Q: The target is the ARID domain of human AT-rich interactive domain-containing protein 2.

Target sequence: RRKGLAFLDELRQFHHSRGSPFKKIPAVGGKELDLHGLYTRVTTLGGFAKVSEKNQWGEIVEEFNFPRSCSNAAFALKQYYLRYLEKYEKVHH

Starting minibinder: SSMSKKEIIEELVEMNKKKLGEYGLTEDELEEIIEQALDEVFAALDLDDDYDFEDDIDMFDEMLEKVLDRIDELKEAAKAAKAAQ

A: All structures and binding effects discussed here are computed predictions, not measurements.

Q: The first mutant combines L12V, N16A and K19N. Binder Leu12 rests on target Phe75, while Asn16 and Lys19 hydrogen-bond to the target's Asn72 and Ser71 backbone, respectively. Would it bind more weakly than the start, or more strongly?

A: More weakly, by prediction, so the start remains the running best. Val12 and Asn19 keep their predecessors' contacts, but Ala16 only grazes Asn72. Losing that hydrogen bond may be the cost, though no swap is tested alone.

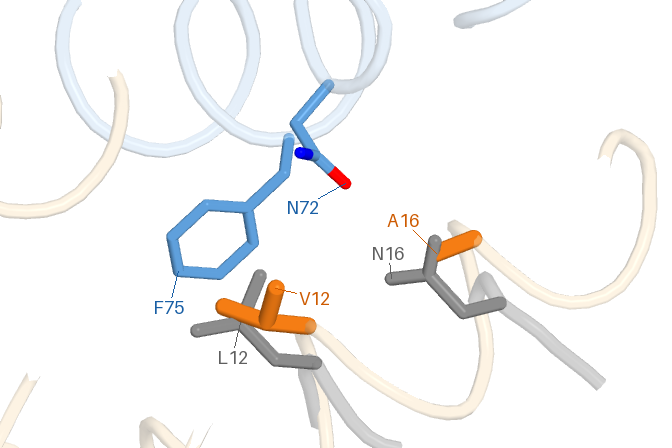
L12V and N16A beside target Asn72 and Phe75, with old side chains gray, new ones orange and target residues blue. The close-ups each come from a single predicted structure, whose polar contacts are dashed; the text counts only contacts that most of the models share.

Q: Binder Glu27, in helix 2, has no lasting contact with the target. Does E27A weaken binding?

A: No, it is predicted to strengthen it, and E27A joins the running best. Ala27 makes no lasting contact either, so the contacts don't explain the gain.

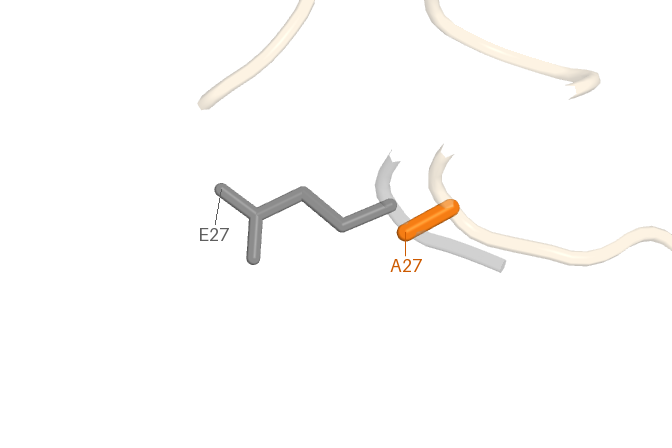
E27A, with no target residue near enough to draw.

Q: Binder Met3, in a loop, brushes target Gln79. Met15 lies against the target's Ala74 and Phe75, and Leu64 against its Phe75, Gln79 and Tyr80. Are M3S, M15L and L64V together likely to hurt the interaction?

A: Yes, they are expected to hurt it, and are dropped. Ser3 makes only glancing contacts, Leu15 keeps just Phe75, and Val64 just Tyr80. The shorter side chains probably cover less of this surface, and valine suits a helix less well than leucine.

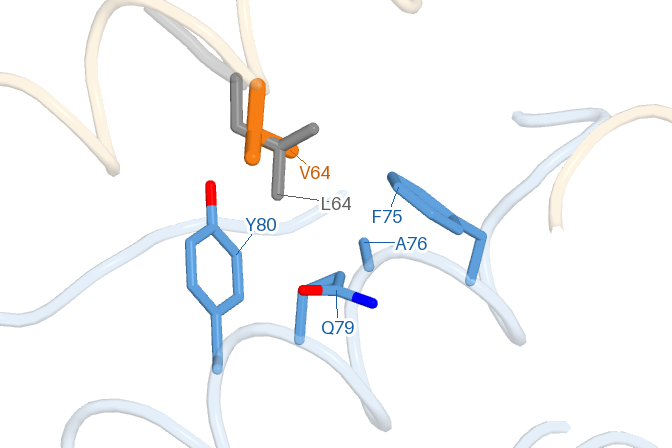
L64V with target Phe75, Ala76, Gln79 and Tyr80.

Q: In binder helix 3, Phe60 presses on target Gln79 and Arg83, Asp61 meets target Pro26 and hydrogen-bonds to Tyr80, and Leu64 covers target Phe75, Gln79 and Tyr80. After F60L, D61Y and L64M, does the binder attach better?

A: No, it is predicted to attach far less well, so the running best stands. No reliable bound arrangement emerges, leaving the new contacts unknown. Changing three neighbors on one helix face plausibly disrupts both packing and hydrogen bonding.

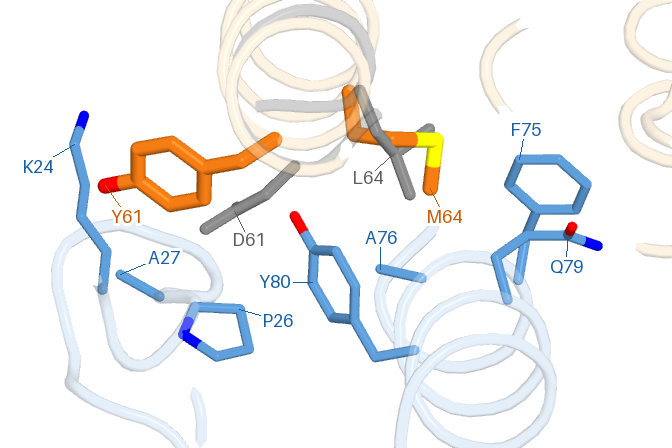
D61Y and L64M near target Pro26, Phe75, Gln79 and Tyr80.

Q: Binder Met15 contacts target Ala74 and Phe75, Phe60 contacts target Gln79 and Arg83, and Asp72 hydrogen-bonds to target Ser71. Should M15V, F60E and D72S be considered a gain-of-binding mutant?

A: No, the computed loss is large, and the swaps are discarded. The binder can't be placed with confidence. Glutamate might seem a good partner for Arg83, but it lacks the ring's broad packing surface. That could matter, as could either other swap.

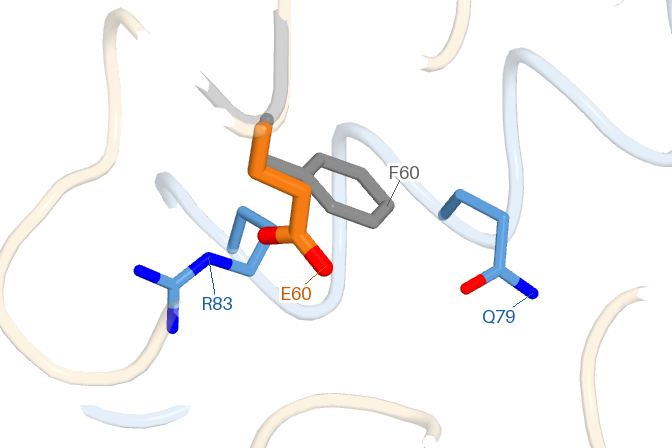
F60E beside target Gln79 and Arg83.

Q: Binder Met3 skims target Gln79, and Leu64 sits among target Phe75, Gln79 and Tyr80. How would binding shift with M3Y and L64Y?

A: It is predicted to weaken greatly, so neither is kept. There is no trustworthy complex to inspect. Tyrosine may be too bulky for the space Leu64 fills, though M3Y could share the blame.

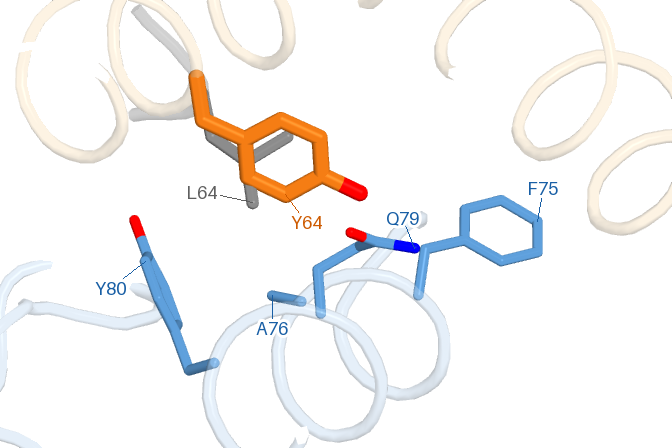
L64Y with target Phe75, Ala76, Gln79 and Tyr80.

Q: Binder Ser2, in a loop, grazes target Arg83, and Ile57, in helix 3, nestles against target His15, Ser20, Phe22 and Tyr84. Would a mutant with S2Y and I57L bind more weakly than the running best, or more strongly?

A: Slightly more strongly, by prediction, and both swaps are carried forward. Tyr2 still only grazes Arg83. Leu57 keeps isoleucine's partners and adds Arg83, while binder Phe60 gains target Tyr80. Leucine's different branching may fit this partly aromatic patch a little better.

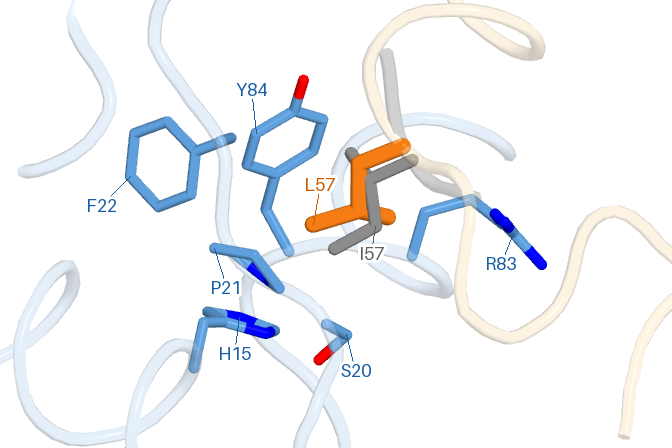
I57L among target His15, Ser20, Phe22, Arg83 and Tyr84.

Q: The binder's loop residue Asp55 lightly touches target Gly19, Ser20 and Arg83. Does D55N weaken binding?

A: No, modelled binding looks unaffected, and Asp55 stays. Asn55 settles against Gly19 and Ser20, but binder Leu64 and Leu68 lose target Gln79 and Ala76, respectively. These shifts may cancel, and the charge at position 55 seems dispensable.

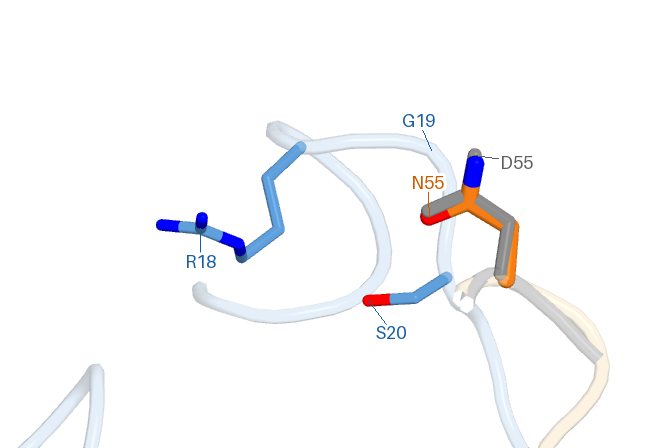
D55N beside target Arg18, Gly19 and Ser20.

Q: Binder Lys19 hydrogen-bonds to the target's Ser71 backbone, Leu57 sits against its His15, Ser20, Phe22, Arg83 and Tyr84, and Glu65 skims its Tyr80. Are K19D, L57E and E65D likely to hurt the interaction?

A: Yes, the predicted harm is large, and none is adopted. The binder's placement becomes uncertain. Burying a charge where leucine meets aromatic rings is a plausible cause, but that swap isn't isolated.

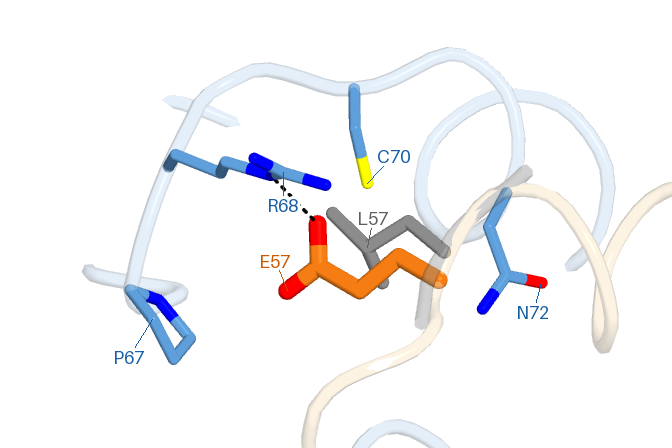
L57E, with the old binder laid onto the new pose, near target Pro67, Arg68, Cys70 and Asn72.

Q: Among the binder's loop residues, Asp48 has no stable target contact and Asp55 brushes target Gly19, Ser20 and Arg83. Its Lys75, in helix 3, hydrogen-bonds to target Ser71. After D48E, D55G and K75Q, does it attach better?

A: No, it is expected to attach far less well, so the running best is unchanged. No dependable complex emerges, and the old contacts hardly explain so large a drop. Glycine might loosen the loop leading into helix 3.

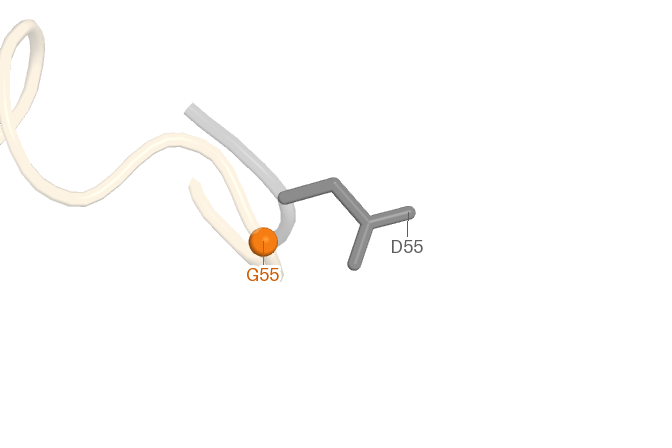
D55G, with the old binder laid onto the new pose and no target residue near enough to draw.

Q: Binder Ile8, in helix 1, leans on target Phe75. Lys19 bonds to the target's Ser71 backbone, and Glu65 just reaches its Tyr80. Should I8M, K19A and E65Q count as a gain-of-binding mutant?

A: Yes, it gains predicted binding and becomes the running best. Met8 stays on Phe75, Ala19 gives up the hydrogen bond, and Gln65 brushes target Ala27 and Tyr80. Elsewhere, binder Tyr2 gains target Leu82 and the Leu57 backbone bonds to target Tyr84, while some other contacts lapse. Flexible methionine may fit the ring better, or alanine may steady helix 1, but the credit can't be divided.

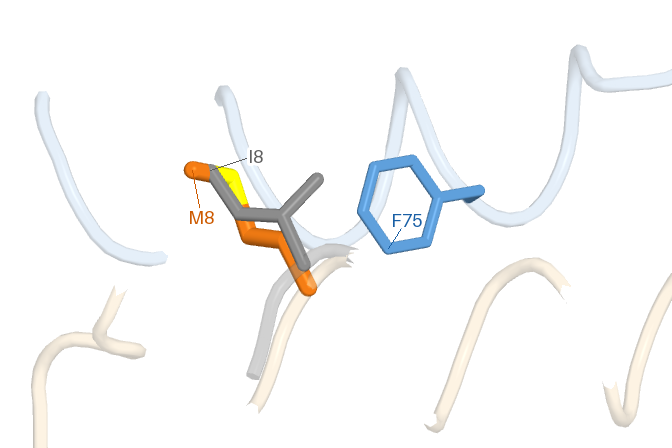
I8M beside target Phe75.

Q: Binder Ile9, in helix 1, has no regular target partner, while Leu68, in helix 3, rests on target Asn72 and Ala76. How would binding shift with I9L and L68N?

A: It is expected to weaken, so both are left behind. Leu9 also lacks a partner, and Asn68 keeps Asn72 but loses Ala76. A polar amide is probably a poorer match than leucine for alanine's methyl group, though I9L may contribute.

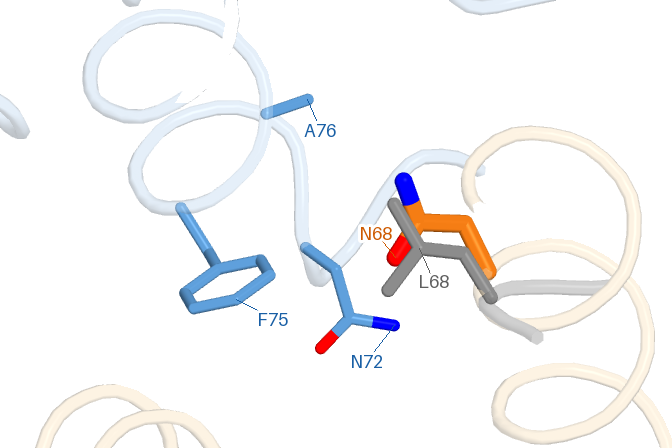
L68N with target Asn72, Phe75 and Ala76.

Q: Binder Lys75 now only skims target Ser71. Would the K75Y mutant bind more weakly than the running best, or more strongly?

A: Probably neither; the predictions are roughly equal, and Lys75 stays. Tyr75 merely brushes target Ser71 and Asn72, suggesting a peripheral position. A new salt bridge from binder Glu22 to target Arg68 brings no evident net benefit.

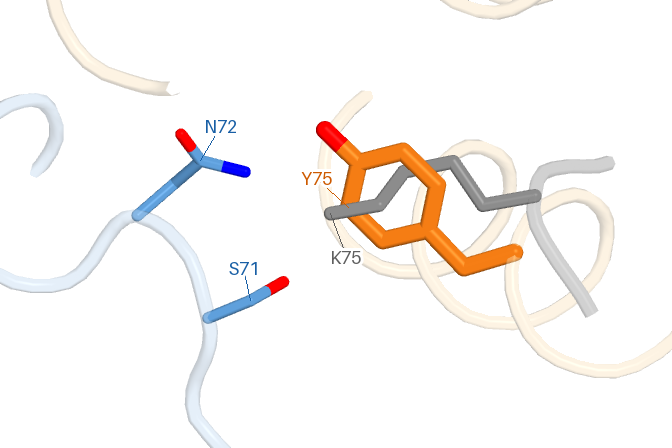
K75Y beside target Ser71 and Asn72.

Q: Binder Tyr2 lies against target Leu82 and Arg83, with Lys75 still skimming target Ser71. Does pairing Y2S with K75Y weaken binding?

A: No, computed binding is about the same, and neither swap is kept. Ser2 only grazes Arg83, and Tyr75 again makes light contacts. Since K75Y alone looks neutral, the ring at position 2 seems to add little, hinting that I57L drove the earlier slight gain.

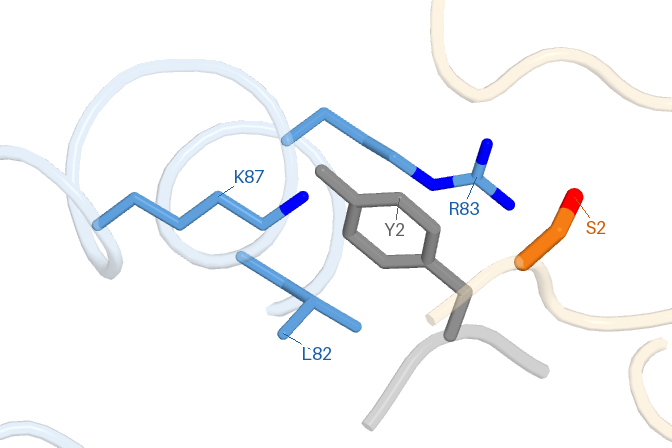
Y2S near target Leu82, Arg83 and Lys87.

Q: Which design is best overall?

A: The one carrying S2Y, I8M, K19A, E27A, I57L and E65Q. It is predicted to bind far better than the start, with a confidently modelled interface.

Final sequence: SYMSKKEMIEELVEMNKKALGEYGLTADELEEIIEQALDEVFAALDLDDDYDFEDDLDMFDEMLQKVLDRIDELKEAAKAAKAAQ

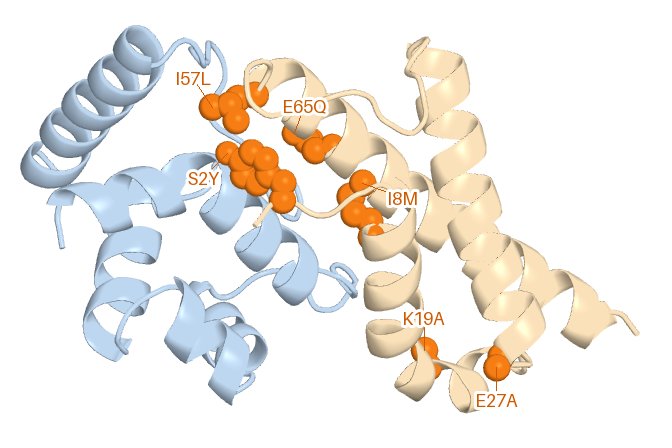
The final complex, with the target pale blue, the binder pale orange and side chains that differ from the start as orange spheres.

Q: What does this target want from a binder?

A: The predictions favor a largely nonpolar face built from helices 1 and 3. In helix 1, binder Met8, Leu12 and Met15 gather on target Phe75. Helix 3 supplies Leu57 for the target's Phe22 and Tyr84 patch, aromatic Phe60 for its Gln79, Tyr80 and Arg83, Leu64 for its Phe75 and Tyr80, and Leu68 for its Asn72 and Ala76.

Polar side chains complete the fit. Binder Glu11 forms a salt bridge with target Lys78, while Asn16, Asp61 and Asp72 hydrogen-bond to target Asn72, Tyr80 and Ser71, respectively. Binder Asp58 holds the target backbone at Lys23 and Lys24.

Alanine is favored at binder position 27, while positions 2 and 75 tolerate some variation. The warnings all come from combined swaps, but they argue against charge at 57 or 60, replacing leucine at 64 or 68, shortening 15 or 16, a bulky ring at 61, and glycine at 55.